Mutations in a minibinder against Activator of Hsp90 ATPase homologue 1/2-like C-terminal domain-containing protein

The target was Activator of Hsp90 ATPase homologue 1/2-like C-terminal domain-containing protein.

Target sequence: MHELTEEALVAASVDVAWREFTVAGRLSEWFWPPRFETTAVVELRELGRWEVRSVPVDMAVEGTVLTFEAPRALRLGWRWAGEEHTTDVEIELQSAADAATRVIVRHSGFATAEERDNHVDGWSSCLQRLVDRHGGAPGEHL

Starting binder sequence: LLEEMVKKMRRESLLSPESLEFVIEQVREIMEGIPKKGIKYAIKELKDMVDFFGMNPNPPFQNMKNLLKELEEELKEEDKQ

This is the structural model for those sequences.
Amino acid sequence: MHELTEEALVAASVDVAWREFTVAGRLSEWFWPPRFETTAVVELRELGRWEVRSVPVDMAVEGTVLTFEAPRALRLGWRWAGEEHTTDVEIELQSAADAATRVIVRHSGFATAEERDNHVDGWSSCLQRLVDRHGGAPGEHL
Amino acid sequence: LLEEMVKKMRRESLLSPESLEFVIEQVREIMEGIPKKGIKYAIKELKDMVDFFGMNPNPPFQNMKNLLKELEEELKEEDKQ
């Protein structure tokens, strides 16, 4: 019912940005705050696992790959561990000027506007870590 | 202020004891870093934690939000000087 869209401009090529979301060793380094010692699993195939887990804080996303089109689109079934309901996450990567990538996240199926709004904050912070990992947004040095 | 928040977190949290102590240690580390790294650093680090826990709320989340608000007010007071 409720949905969000968040986006960021990342100073990296589409192929590099794609690996940030699809290579477990890269995903684990930025997706959640580094202090939470995150691990990830990515099985890039239909119904494969896309998971991010923090043992120290006992939290995990147990996601499922619904569709993908490398290097530009990944759609996930998204479920917080211990909860029954699932939501839908679509990650789109668009090549941009100066060898940058526009990352667009659409997350839908939230039961309440409050749940959606909290995920806006979560995705905003998450995407900022990706931007920072690549030296900041390309257009901001003008 | 920090120690009062820590007492409430221990009383109210749904996290396992090990996870709760980990979170408390991270908050302490952030706050102890203020003299050297500055209050803006602490605000950024704590905001990261608040935004993370907000996606799957737990009583420590509200305690951390309150601490974040306190630091943001402190920053505003510094900017007036």

All structures and binding outcomes described here were predicted by computation, and none was measured.

The first design, S19Y+P57Y, left predicted binding essentially unchanged. Binder S19, in helix 2, had hydrogen-bonded to the backbone of target P56 and rested against V57. Tyrosine gave up that bond but lay along target P56, V57 and D58, while binder Y57 reached target M59. The added packing may have offset the lost bond. The starting design remained the running best.

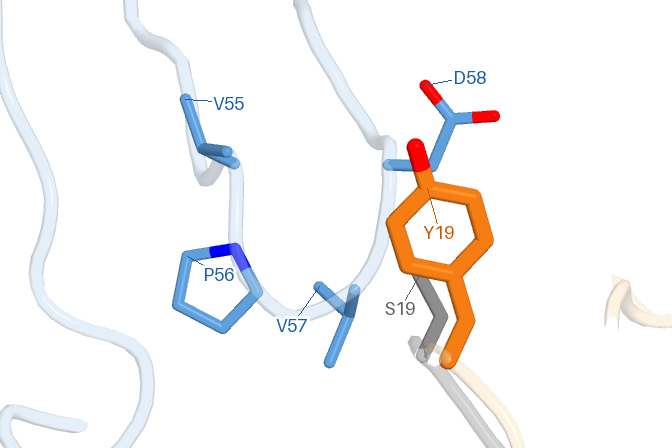
S19Y beside target P56, V57 and D58, with the old side chain in gray, the new one in orange and target residues in blue. Only one of the repeated predictions is pictured each time, with dashes for its possible hydrogen bonds; some don't hold up in repeat predictions, and the text doesn't count them.

V23T+Y41I+F52L scored far below the starting design, and no reliable complex could be modelled. Binder V23 and Y41 had only grazed the target, whereas F52, in helix 3, had sat among target W32, P33, F36, V57 and M59. Losing an aromatic ring from this hydrophobic patch was the likeliest cause, although F52L was not tested alone.

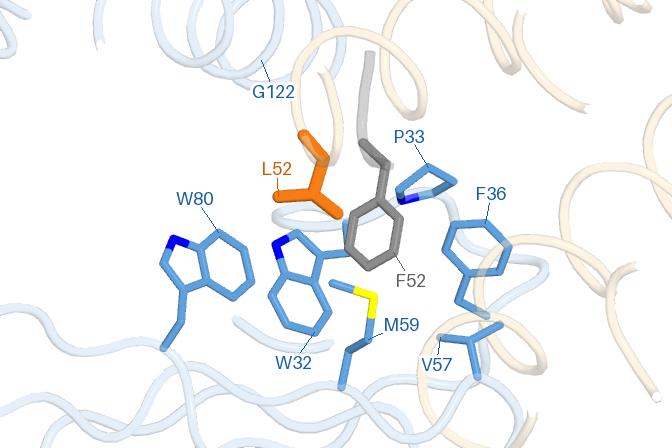
F52L laid onto the earlier design's pose, among target W32, P33, F36, V57 and M59.

With F22W+N56S+D79E, predicted binding improved. In helix 2, binder W22 kept the contacts of phenylalanine with target F36, P56 and V57 and extended to R35. Binder loop residue S56 retained target W80 but not M59, and binder E79 made no lasting contact. Binder M55 also gained a backbone hydrogen bond to target W80, while G54 lost one to target N118. The larger ring plausibly helped, but its share could not be separated. This design became the running best.

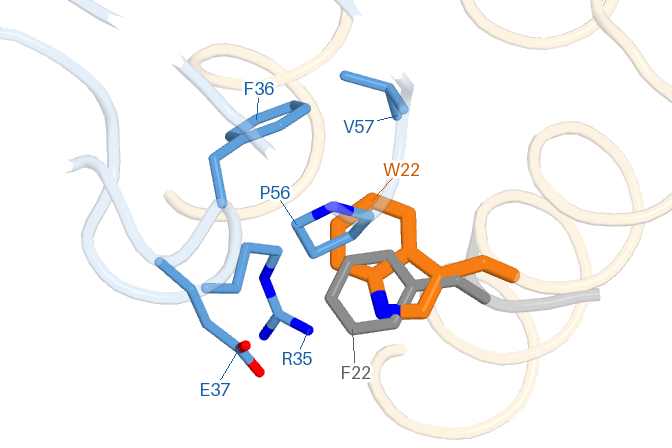
F22W with target R35, F36, P56 and V57.

L15V came out behind the running best in the prediction. Binder L15, in a loop, had brushed target V57, and the shorter valine made no stable contact. Binder M55 also exchanged its hydrogen bond to target W80 for packing and lost contact with target W123. These small shifts did not clearly explain the decline.

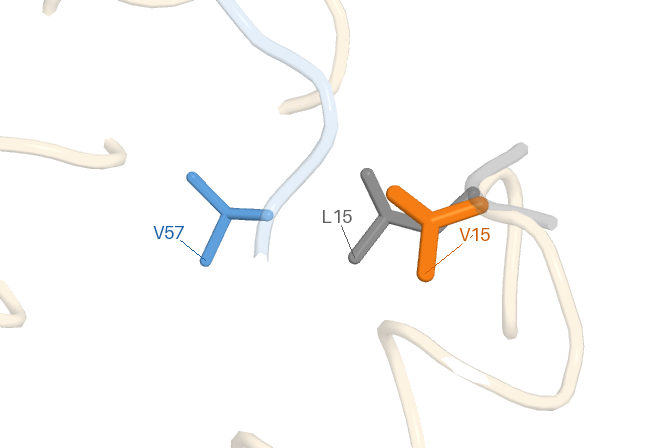
L15V near target V57.

Predicted binding was far weaker for I30K+F53I+M55D, which could not be placed on the target with confidence. Binder I30 had lain against target R35, binder F53 against target F36 and M59, and binder M55 against target H119, G122 and W123. A positive charge beside arginine, a lost aromatic ring or a carboxylate in a packed site could each have been responsible.

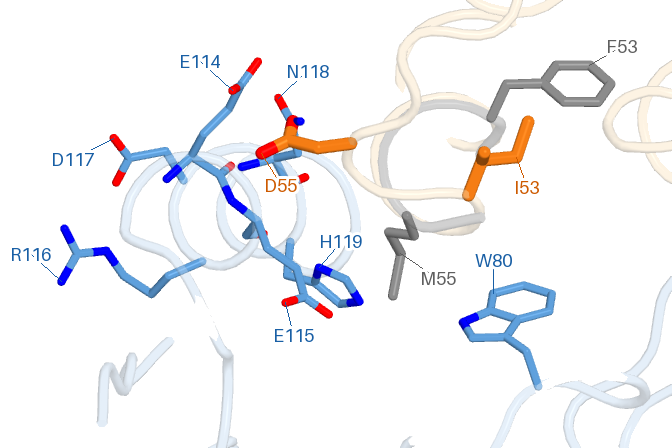
M55D and F53I laid onto the earlier design's pose, with target W80, N118 and H119.

M49W was expected to hurt binding. In helix 3, tryptophan met the same target residues as methionine, R35 and F36, but target V57 lost both its packing with binder F52 and its backbone hydrogen bond from binder S19. The rigid, bulky ring may have displaced its neighbours at a site that a flexible side chain already filled.

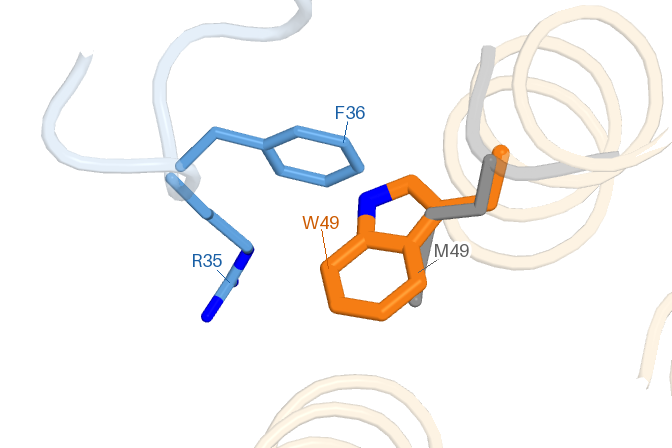
M49W beside target R35 and F36.

N58Q scored above the running best and replaced it. Binder N58, in a loop, had made no persistent contact, and the longer glutamine just reached target M59, while binder S19 lost its hydrogen bond to target V57. The gain belonged to this single mutation, but these contacts did little to explain it.

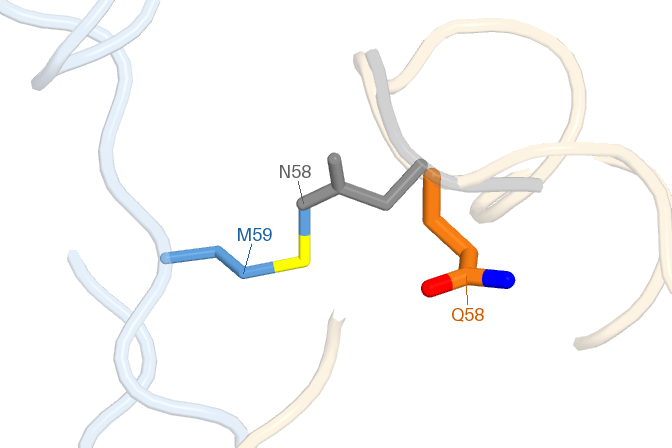
N58Q near target M59.

M9L+Y41W came out ahead in the prediction and was carried forward. Binder position 9, in helix 1, had no stable target contact before or after, and W41, in helix 3, lost the light touch of tyrosine on target R35. Elsewhere, binder F52 gained packing with target P33 and S54, and binder M55 with target W80, while binder D51 lost a hydrogen bond to target S125. The benefit was probably indirect, perhaps through the seating of the helices, and could not be assigned to either mutation.

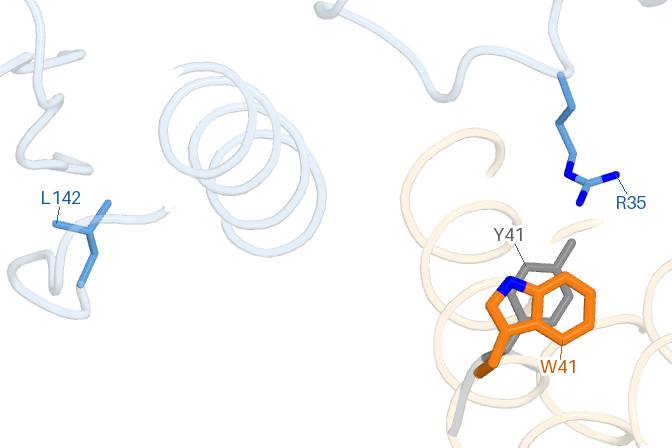
Y41W with target R35 and L142.

D51N scored about level with the running best and was not kept. Binder D51, in helix 3, lay against target D121 and S125, which placed two negative charges close together. Asparagine removed one charge and preserved the packing, suggesting that the repulsion had cost little.

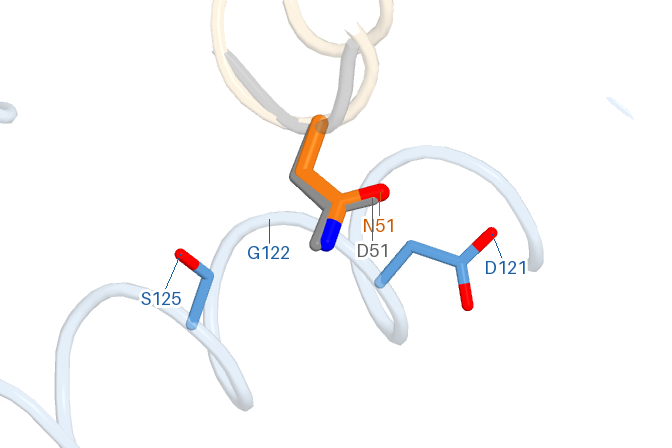
D51N beside target D121, G122 and S125.

L1M+D51F+E79D greatly reduced predicted binding. Binder positions 1 and 79 had no lasting target contact, and F51 still met target D121 and S125. However, binder F52 lost target P33 and S54, and binder M55 lost target W80. A large hydrophobic ring on this polar surface may have shifted helix 3, although the mutations near the chain ends could have contributed.

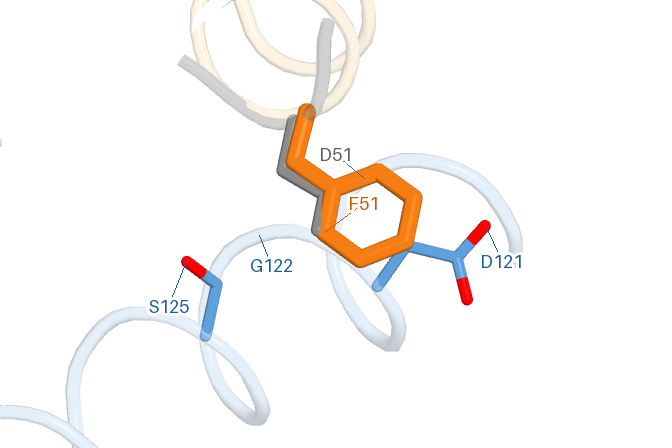
D51F beside target D121, G122 and S125.

S19W+E45D+G54N fell far behind the running best in the prediction. Binder W19 contacted target V57 and D58 but lacked the serine hydrogen bond to P56. Binder D45 kept the salt bridge to target R35, and binder N54 packed against target N118, which glycine had only skimmed. Hydrogen bonds present in the running best, from binder Q58 to target G82 and from binder K65 to target N118, disappeared. Added bulk at position 19 or 54 may have disturbed the fit.

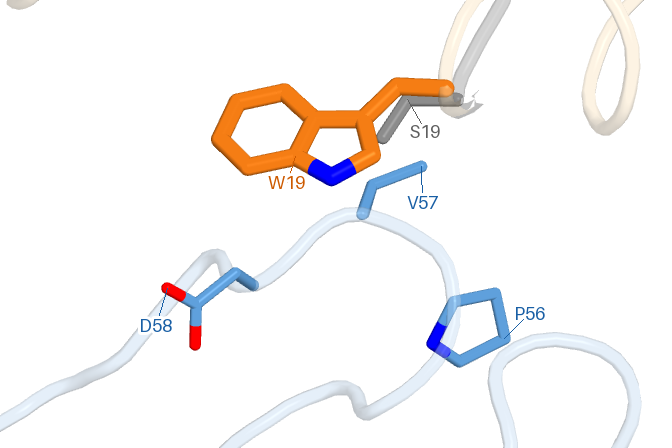
S19W with target P56, V57 and D58.

For D48S+G54N+S56F, predicted binding was much weaker. Binder D48 had lightly touched target P33, S125 and R129, and serine settled against P33 alone. Binder N54 formed a backbone hydrogen bond to target N118, and binder F56 met target M59 and W80, as serine had. Binder Q58 again lost target G82, and binder F52 lost target S54. G54N was shared with the previous design, which suggested, without proving, that glycine suited the end of helix 3.

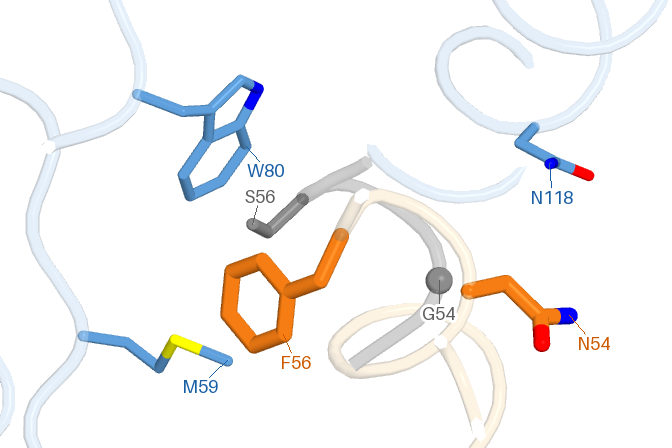
S56F and G54N with target M59, W80 and N118.

I30V+D51N scored far below the running best. Binder N51 kept its contacts with target D121 and S125, but V30, in helix 2, scarcely reached target R35, against which isoleucine had packed. Contacts of binder F52 with target S54 and of binder Q58 with target G82 were also lost. Because D51N alone had been neutral, the shorter side chain at position 30 was the probable cause, by itself or in combination.

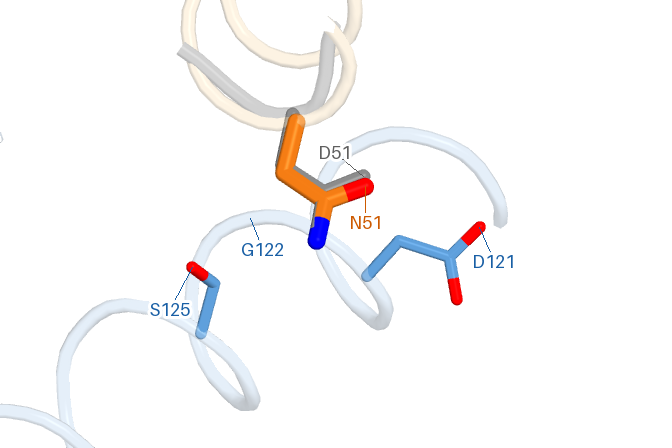
D51N with target D121, G122 and S125.

E45Q+D48E made no appreciable difference to predicted binding, and the running best stood. In helix 3, binder Q45 replaced the salt bridge to target R35 with a hydrogen bond, while the longer E48 lay against target P33 and formed a salt bridge to R129. One ion pair may have compensated for the other.

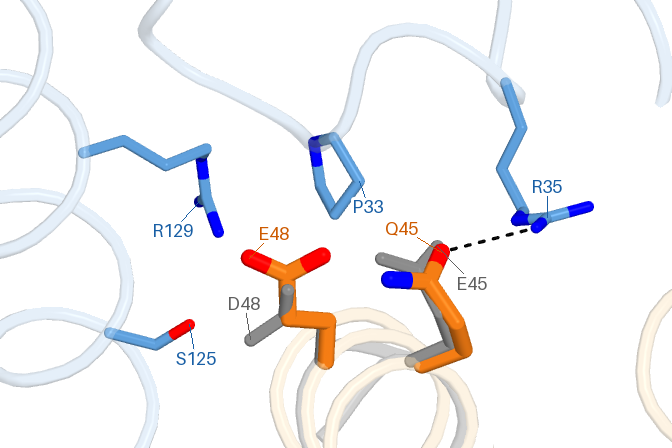
D48E and E45Q with target P33, R35, S125 and R129.

Predicted binding was reduced by W22L+V23I. Binder W22 had spanned target R35, F36, P56 and V57, whereas leucine reached only P56. Binder I23 met target V57 more fully than valine had, and binder Q58 lost its hydrogen bond to target G82. The result was consistent with a need for a broad ring at position 22, though the mutations were not separated.

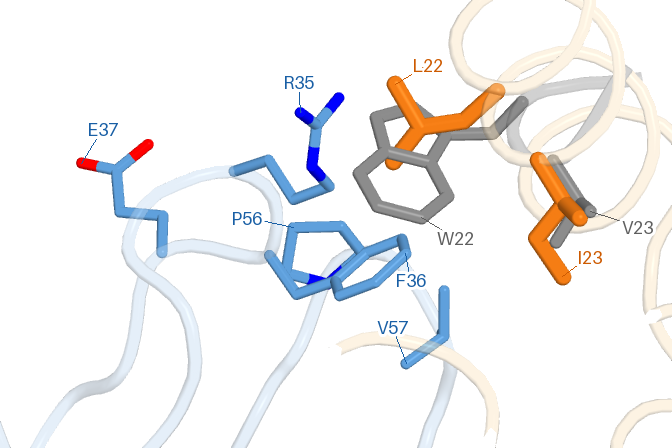
W22L and V23I with target R35, F36, P56 and V57.

D51T was expected neither to help nor to hurt, and was not adopted. Threonine kept the contact with target D121 but not S125. Binder G54 gained a backbone hydrogen bond to target N118, while binder F52 and M55 lost target P33 and H119, respectively. As with asparagine, a small polar replacement appeared to be tolerated.

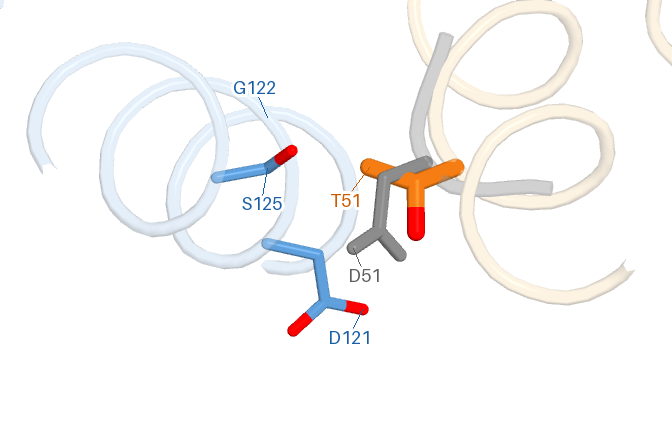
D51T beside target D121, G122 and S125.

The best design overall was the one produced by M9L+Y41W, which carried M9L+F22W+Y41W+N56S+N58Q+D79E relative to the start. Its predicted binding was far stronger than that of the starting design, and its interface was modelled with confidence.

Final binder sequence: LLEEMVKKLRRESLLSPESLEWVIEQVREIMEGIPKKGIKWAIKELKDMVDFFGMSPQPPFQNMKNLLKELEEELKEEEKQ

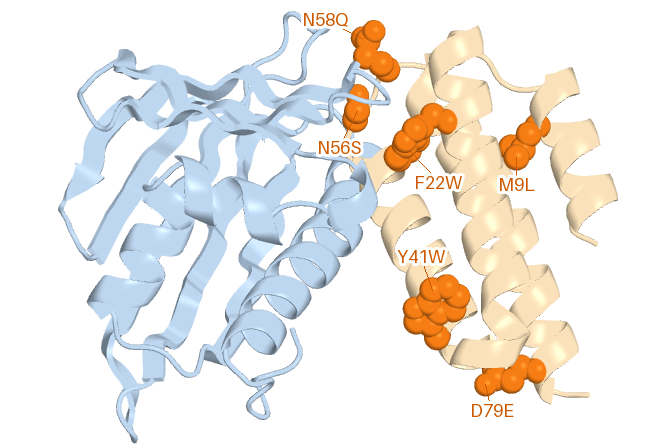
The whole final complex, with the target in pale blue, the binder in pale orange and side chains that differ from the start as orange spheres.

The predictions favored aromatic side chains over the hydrophobic patch around target F36 and V57, supplied by binder W22, F52 and F53. Flexible methionines flanked them, with binder M49 against target R35 and F36, and binder M55 against target W80, H119 and G122. Target R35 was held by packing from binder I30 and by polar partners at binder Q26, E29 and E45. The favored binder also kept small residues at S19, which bonded to the target backbone, and at G54 and S56. Longer polar side chains completed the interface, with binder Q58 hydrogen-bonding to target G82 and E83, and binder Q62 and K65 to target N118. Binder position 51 accepted aspartate, asparagine or threonine.

The predictions disfavored valine at binder position 15 and tryptophan at 49. On the less certain evidence of combined mutations, they also argued against replacing the rings at 22, 52 or 53 with aliphatic side chains, shortening I30, placing lysine at 30 or aspartate at 55, and adding bulk at 51, 54 or 56.